The target is a DUF4440 domain-containing protein from Strongyloidea nematodes, and the sequence shown may be just one domain of it. Its binding site combines a helix face with neighbouring strands and loops, and the binder is a 114-residue nanobody.

Target sequence: MSSSEDAKSILKPILDEYSKALDDGDCDKAAEFYHPDSVLITTGRRCVYGRDEIKKELMEFDEIMGKTTTELSEEHYRMTGDYVIFSADFETTTENVGVIRGAFTQIWKKFGEKYLIIHDMF

Starting binder sequence: QVQLQESGGGLVQAGGSLRLSCAASGSVSRVNAMGWYRQAPGKQREFVAISFQSIENYAGSVKGRFTISRDNAKNTVYLQMNSLEPEDTAVYYCNVFSDFEYYWGQGTQVTVSA

Modelled complex:
Amino acid sequence: MSSSEDAKSILKPILDEYSKALDDGDCDKAAEFYHPDSVLITTGRRCVYGRDEIKKELMEFDEIMGKTTTELSEEHYRMTGDYVIFSADFETTTENVGVIRGAFTQIWKKFGEKYLIIHDMF
Amino acid sequence: QVQLQESGGGLVQAGGSLRLSCAASGSVSRVNAMGWYRQAPGKQREFVAISFQSIENYAGSVKGRFTISRDNAKNTVYLQMNSLEPEDTAVYYCNVFSDFEYYWGQGTQVTVSA
């Protein structure tokens, strides 16, 4: 879809920067990609509100997993107005707990000149 | 502080099954990850399985034979071990990650005879 290609050209560079921060365990930087009022949902387990609490989740992820390397596949981008919906499958090689696989969906919204995550589910 | 109580170990013949349980008590409202490690005689402790967020993962040597599950209301994690082999003989340790601290059980012996 042409709007899907436009969405990808906008979001992919930002996603790459966010993904690198996560893989490097740079939770301060990774948390900056979340809006202050954003939510993180771990399906069937819990919902976390706000950038500060989400940063704690990212720090817990980093501690449990150790150094990671993540490959994405089945990437889907959909743009509507100021929103970009991104979903993908992930395969993450972890230092501590082997190779993990799953899927996620993120909603990014434009605020001024930059996009921030407002909803992250996996 | 979190206290862990493992149960369900024992002696079983090869091809048999066992189900391990680990109940967490104490300050359990912040429990995030629960999992299992094992240590065979003369070997280093090794990862077996983890339940964390929506992720459940296994060491390659047990994948397809072992299943981790979790009852969050009881703060209890289980390890269903099927098709047991003599090389699965080890002390199995429950592991919990809560509020940036790791907690370990005292271990439960699993012995698989030929």

On the target, the helical part of the site runs from K56 to M65. Strands and loops supply T42, T43, R45, R46, the stretch from N96 to R101, and F122. Numbering is sequential along each chain and follows no antibody scheme.

Every structure and binding outcome here is computed rather than measured. Each variant is made from, and compared with, the best design so far, called the template.

## Variant 1: F100W

Is the F100W variant a weaker or stronger partner for the target?

Result: Neither, by prediction. In the binder's CDR3, F100 rests against target K56, M59 and E60. The larger tryptophan keeps M59 and E60 but exchanges K56 for E63, suggesting that either ring can cover this part of the helix. The template keeps F100.

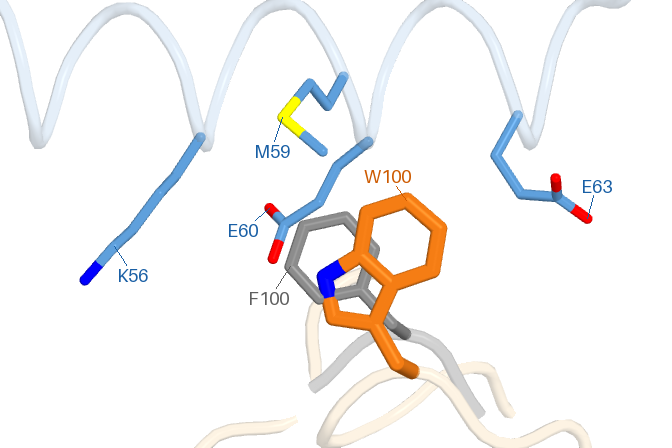
F100W beside target K56, M59, E60 and E63, with the old side chain gray, the new one orange and target residues blue. The close-ups each come from a single predicted structure, whose polar contacts are dashed; the description keeps to bonds found in a majority of the models.

## Variant 2: Q53A/S54N

How does Q53A/S54N stack up against the template on binding?

Result: It is predicted to be far ahead, and both CDR2 substitutions are carried forward. Binder Q53 lies against target T42 and F122 and hydrogen-bonds to E57. Alanine gives up T42 and E57, keeps F122 and a backbone hydrogen bond to R45, and gains contact with F61. Next door, N54 retains serine's hydrogen bond to the target's F122 backbone, adds one to the T43 backbone and touches T42.

A methyl group plausibly suits the aromatic patch, while asparagine reaches farther than serine. Neither substitution is tested alone, so the credit belongs to the pair.

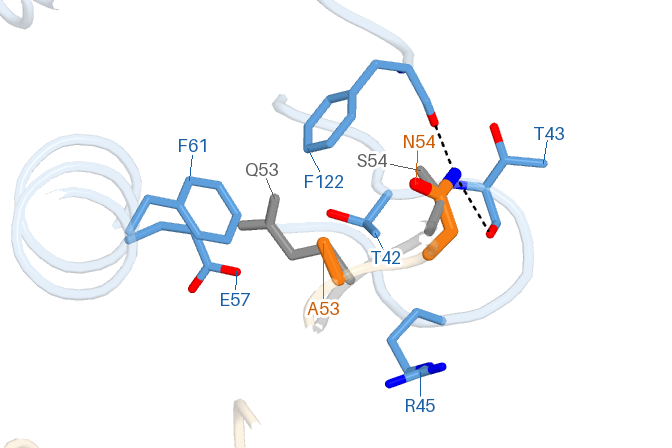
Q53A/S54N with target T42, T43, R45, E57, F61 and F122.

## Variant 3: Y58V

Suppose you need a binder at least as good as the template. Does Y58V clear that bar?

Result: Yes, it is predicted to surpass it, and V58 joins the template. Neither tyrosine nor valine at this CDR2 position touches the target consistently. Elsewhere, binder A53 gains contact with target T42, and binder F100 a backbone hydrogen bond to target E60. However, binder R30 loses a salt bridge to E60, and binder N54 loses its links to T42 and T43. These mixed changes do not explain the gain.

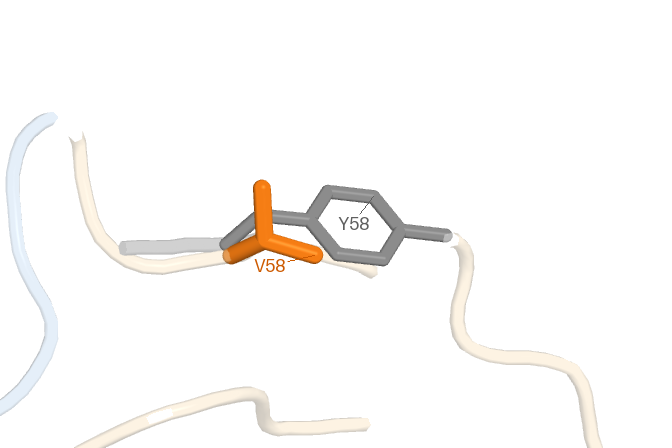
Y58V, with no target residue near enough to be drawn.

## Variant 4: S98E

With S98E, does the binder become less sticky toward the target?

Result: No, it is modelled as about equally sticky. In CDR3, S98 only grazes target E60, and glutamate finds no lasting partner. Binder D99 and F100 lose backbone hydrogen bonds to E60, while binder N54 regains its bond to target T43. The template keeps S98.

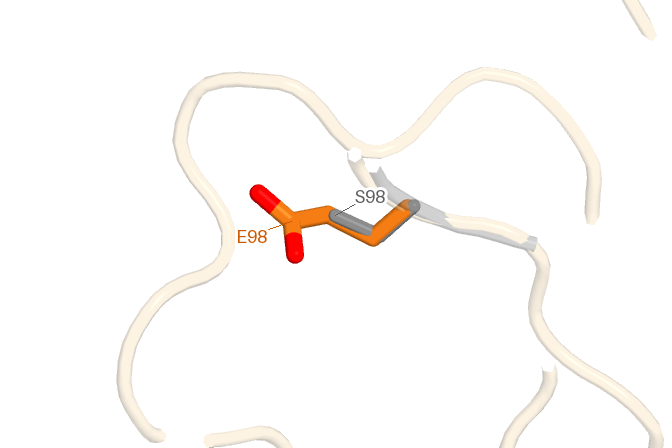
S98E, with no target residue close enough to show.

## Variant 5: N57G/F100K

Consider N57G/F100K. Does it raise, lower or preserve binding?

Result: It lowers predicted binding sharply, and the template stands. In CDR2, N57 hydrogen-bonds to the backbone of target V97 and V99 and leans on I100. Glycine, having no side chain, merely brushes V99 and I100. In CDR3, lysine holds none of phenylalanine's contacts with target K56, M59 and E60. Separate parts of the interface suffer together, so their shares of the loss are unknown.

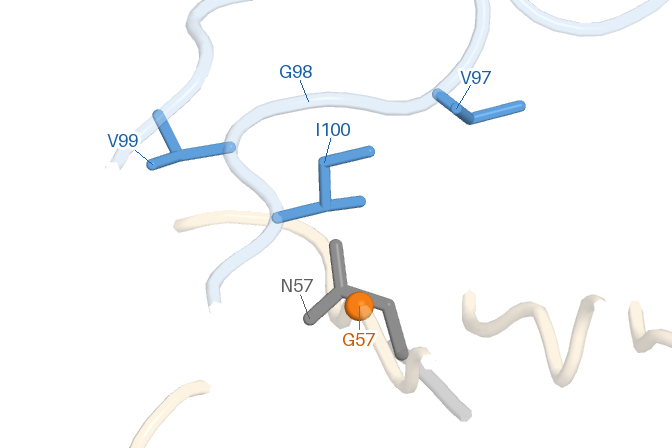
N57G beside target V97, G98, V99 and I100.

## Variant 6: F52M/N57G

Does F52M/N57G disrupt the binder's association with the target?

Result: Yes, the computed association is weaker, and neither substitution is kept. In CDR2, methionine meets the same hydrophobic target residues as F52, namely F61, I64 and M65. Glycine again forfeits the hydrogen bonds to target V97 and V99. That makes N57G the likelier cause, although a cost from F52M cannot be excluded.

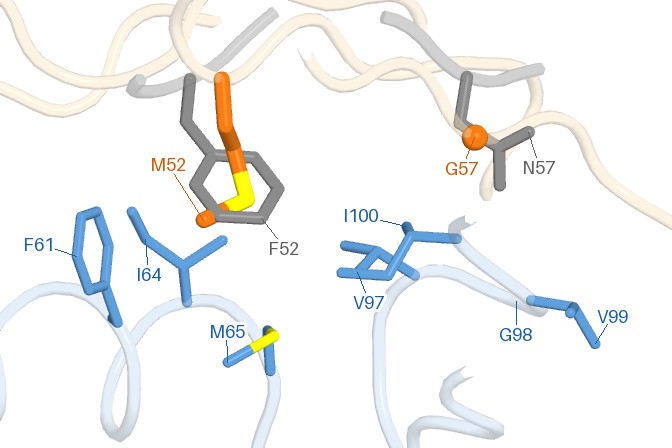
F52M/N57G with target F61, I64, M65 and V97 through I100.

## Variant 7: D99E

Does D99E make the binder a weaker or stronger partner?

Result: Apparently neither, according to the prediction. Both acids at this CDR3 position form a backbone hydrogen bond to target E60, a contact that needs no particular side chain. Glutamate avoids aspartate's close approach to the negative charge of E60, but without evident benefit. D99 stays.

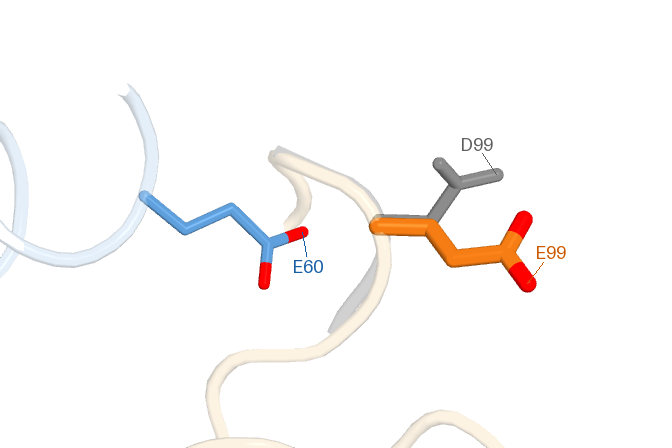
D99E beside target E60.

## Variant 8: R30K/A53S

Where does R30K/A53S stand against the template on binding?

Result: Roughly level in the prediction, so the template is unchanged. In CDR1, R30 sits near the similarly charged target R46, whereas lysine makes no persistent contact. Serine at binder position 53 keeps the backbone bond to target R45 and the contact with F61, but loses T42 and F122. Another small residue seems tolerable there, though the substitutions could be offsetting each other.

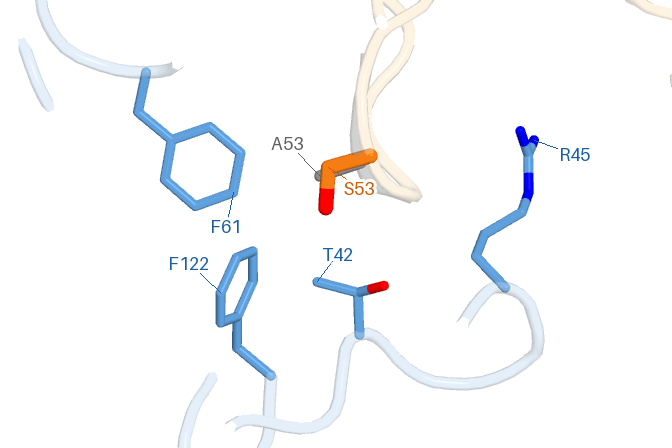
A53S with target T42, R45, F61 and F122.

## Variant 9: A33L

The bar is binding at least as good as the template's. Does A33L clear it?

Result: No, it is predicted to fall far short, and A33 stays. Both alanine and leucine at this CDR1 position touch target I64. With leucine, binder Y102 loses its packing and hydrogen bond with target E63, and new salt bridges from binder R30 to target E57 and E60 do not rescue the design. The extra bulk may disturb how the binder sits on the helix.

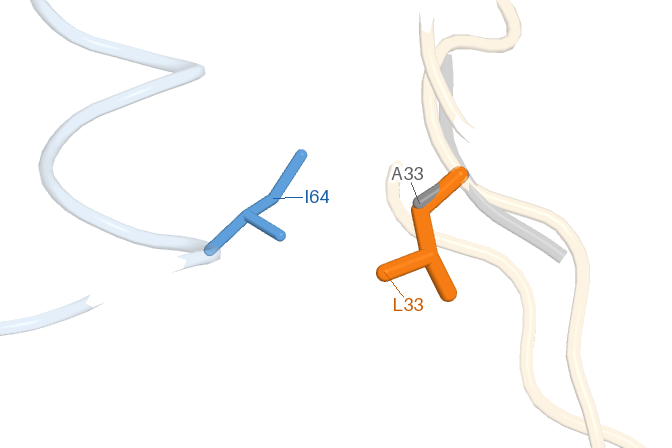
A33L beside target I64.

## Variant 10: S51R/N57Y

Does S51R/N57Y leave the binder less sticky toward the target?

Result: Yes, it is expected to be far less sticky, and it is set aside. In the template's CDR2, S51 hydrogen-bonds to target R45, and N57 to the backbone of target V97 and V99. The variant cannot be placed reliably on the target, so its contacts are unknown. Arginine might repel R45, and tyrosine might not fit where asparagine does, but both ideas are conjecture.

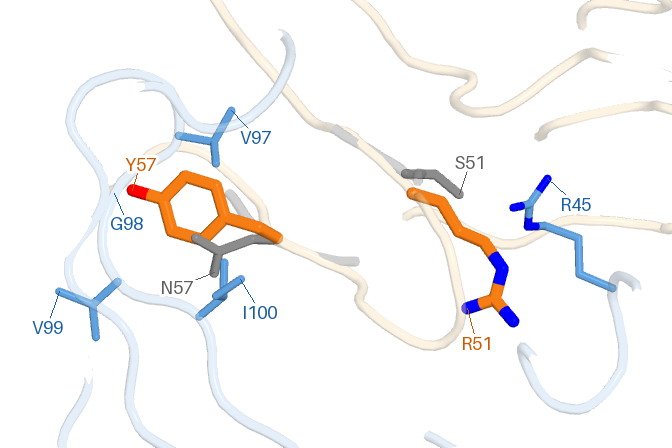
S51R/N57Y with target R45 and V97 through I100.

## Variant 11: N32A

Consider N32A. Is binding raised, lowered or preserved?

Result: Predicted binding is raised, and A32 enters the template. In CDR1, N32 hydrogen-bonds to target E60 and touches I64, while alanine only skims them. Meanwhile, binder R30 forms a salt bridge with E60, binder N54 recovers its contacts with target T42 and T43, and binder D99 loses both its backbone bond and its like-charge approach to E60.

The smaller side chain may let its neighbours settle more favorably. The regained contacts are not a full explanation, since Y58V improves the prediction while losing them.

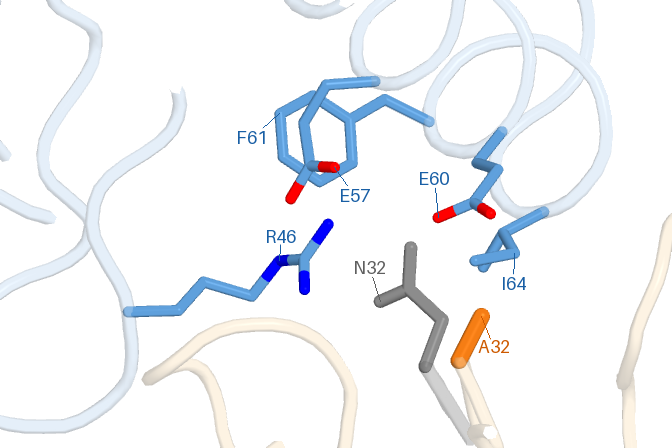
N32A with target R46, E57, E60, F61 and I64.

## Variant 12: N57M

Is association with the target disrupted by N57M?

Result: Yes, the modelled association weakens, so N57 stays. Methionine still lies against target I100 but cannot reproduce the amide's hydrogen bonds to the V97 and V99 backbone. Because this substitution comes alone, it is the clearest sign that those bonds matter and that packing does not replace them.

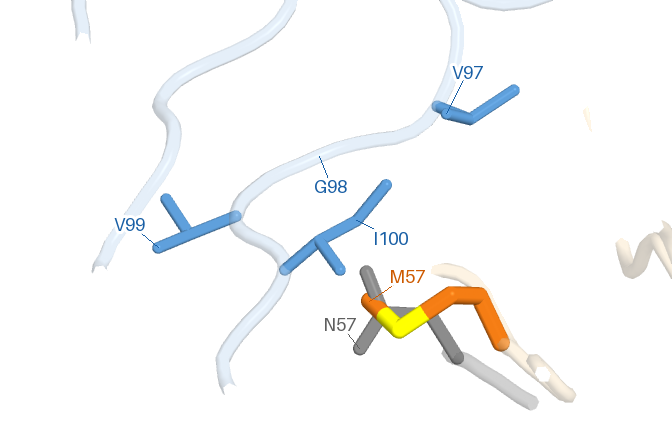
N57M beside target V97, G98, V99 and I100.

## Variant 13: A33F/N54S

Is the A33F/N54S variant a weaker or stronger partner for the target?

Result: Much weaker, by prediction, and the template stands. Phenylalanine at binder position 33 touches target E60 and F61 as well as I64, but binder F52 loses its hold on I64 and M65. Serine at binder position 54 gives up asparagine's packing with target T42 and F122 and its bonds to the T43 and F122 backbone. Crowding at position 33 would agree with A33L, though either substitution could contribute.

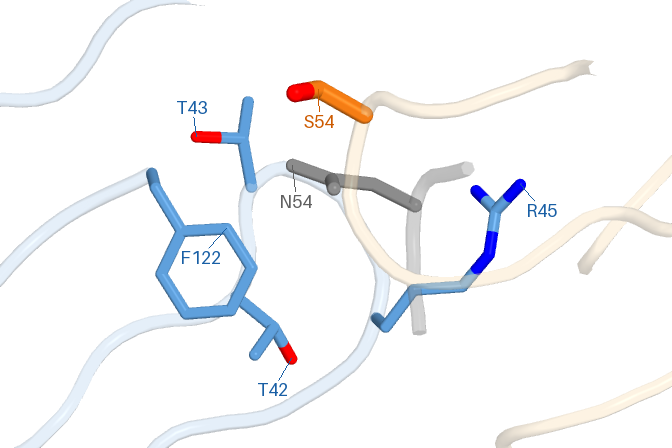
N54S with target T42, T43, R45 and F122.

## Variant 14: I55T

How does I55T compare with the template on binding?

Result: It is computed to be behind, and I55 is retained. Both side chains at this CDR2 position contact target I100, but threonine is smaller and more polar, probably a poorer match for that hydrophobic partner. The adjacent binder N54 also loses its hydrogen bond to the target's T43 backbone.

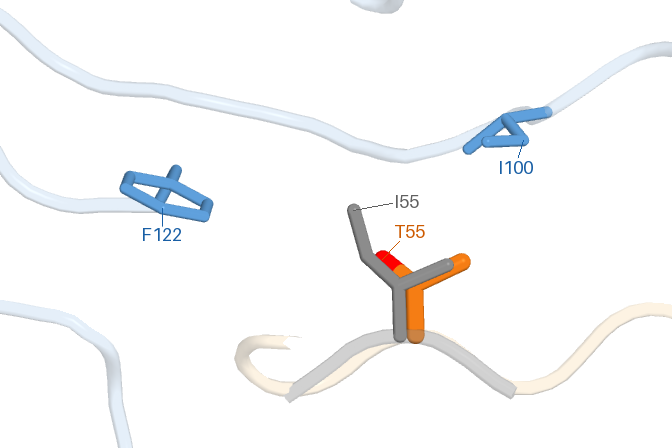
I55T beside target I100 and F122.

## Variant 15: A53E

You need binding that at least matches the template's. Does A53E deliver it?

Result: No, predicted binding falls far short, and A53 stays. Alanine sits against target F61 and F122 and makes a backbone hydrogen bond to R45. No trustworthy arrangement of the complex emerges with glutamate, so there are no new contacts to compare. A longer, charged side chain presumably fits poorly against these aromatic rings, even with the positive R45 nearby.

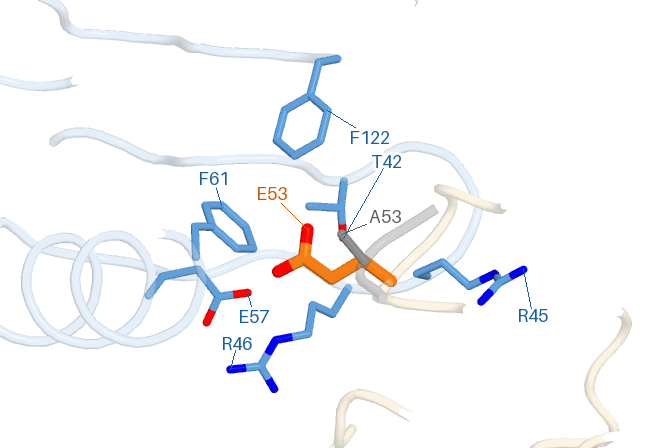
A53E laid onto the earlier design's pose, with target T42, R45, R46, E57, F61 and F122.

## Variant 16: F100Y

With F100Y, does the binder lose stickiness toward the target?

Result: No, it is predicted to be about as sticky. Tyrosine preserves phenylalanine's packing against target M59 and E60 and adds a hydrogen bond to the K56 backbone, with no clear gain. As with F100W, the position seems to accept a different aromatic ring. The template keeps F100.

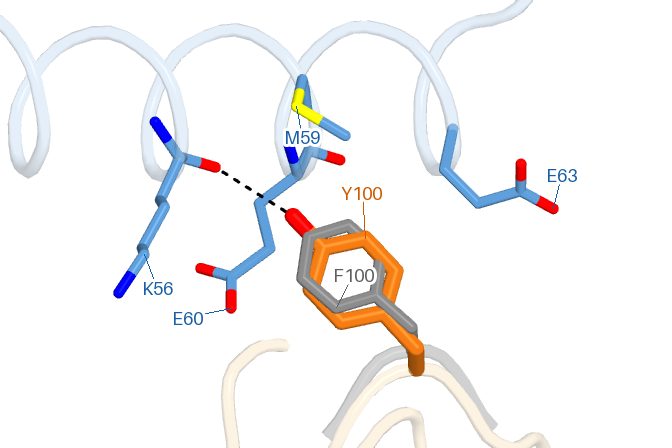
F100Y with target K56, M59, E60 and E63.

## The final design

The best design overall is variant 11, which carries N32A/Q53A/S54N/Y58V. It is predicted to bind far better than the starting binder, and its interface is modelled with confidence.

Final binder sequence: QVQLQESGGGLVQAGGSLRLSCAASGSVSRVAAMGWYRQAPGKQREFVAISFANIENVAGSVKGRFTISRDNAKNTVYLQMNSLEPEDTAVYYCNVFSDFEYYWGQGTQVTVSA

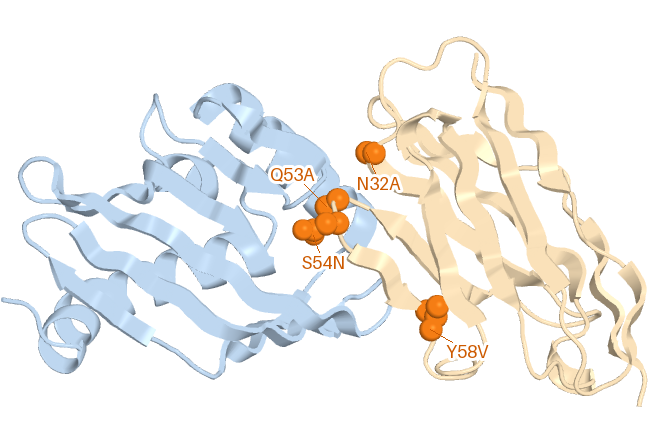
The whole final complex, with the target pale blue, the binder pale orange and the side chains changed by N32A/Q53A/S54N/Y58V as orange spheres.

## What this target wants

The predictions favor a CDR2 that combines hydrophobic packing with hydrogen bonds to the target's backbone. Binder F52 covers target F61, I64 and M65, a small residue at binder position 53 fits against F61 and F122, and hydrophobic I55 meets target I100. Asparagine is favored at binder position 54, bonding to target T43 and F122, and at position 57, bonding to target V97 and V99.

Along the target helix, the predictions favor alanine at binder positions 32 and 33 and accept phenylalanine, tyrosine or tryptophan at 100. Valine is preferred to tyrosine at 58, for reasons the contacts leave open. Other modelled contacts go untested: binder F47 and I50 with target V97, binder E56 with target R45, and binder F97 and Y102 with the helix.

The changes to avoid, by these predictions, are bulk at binder position 33, glutamate at 53, a smaller polar residue such as threonine at 55, and loss of the asparagine at 57.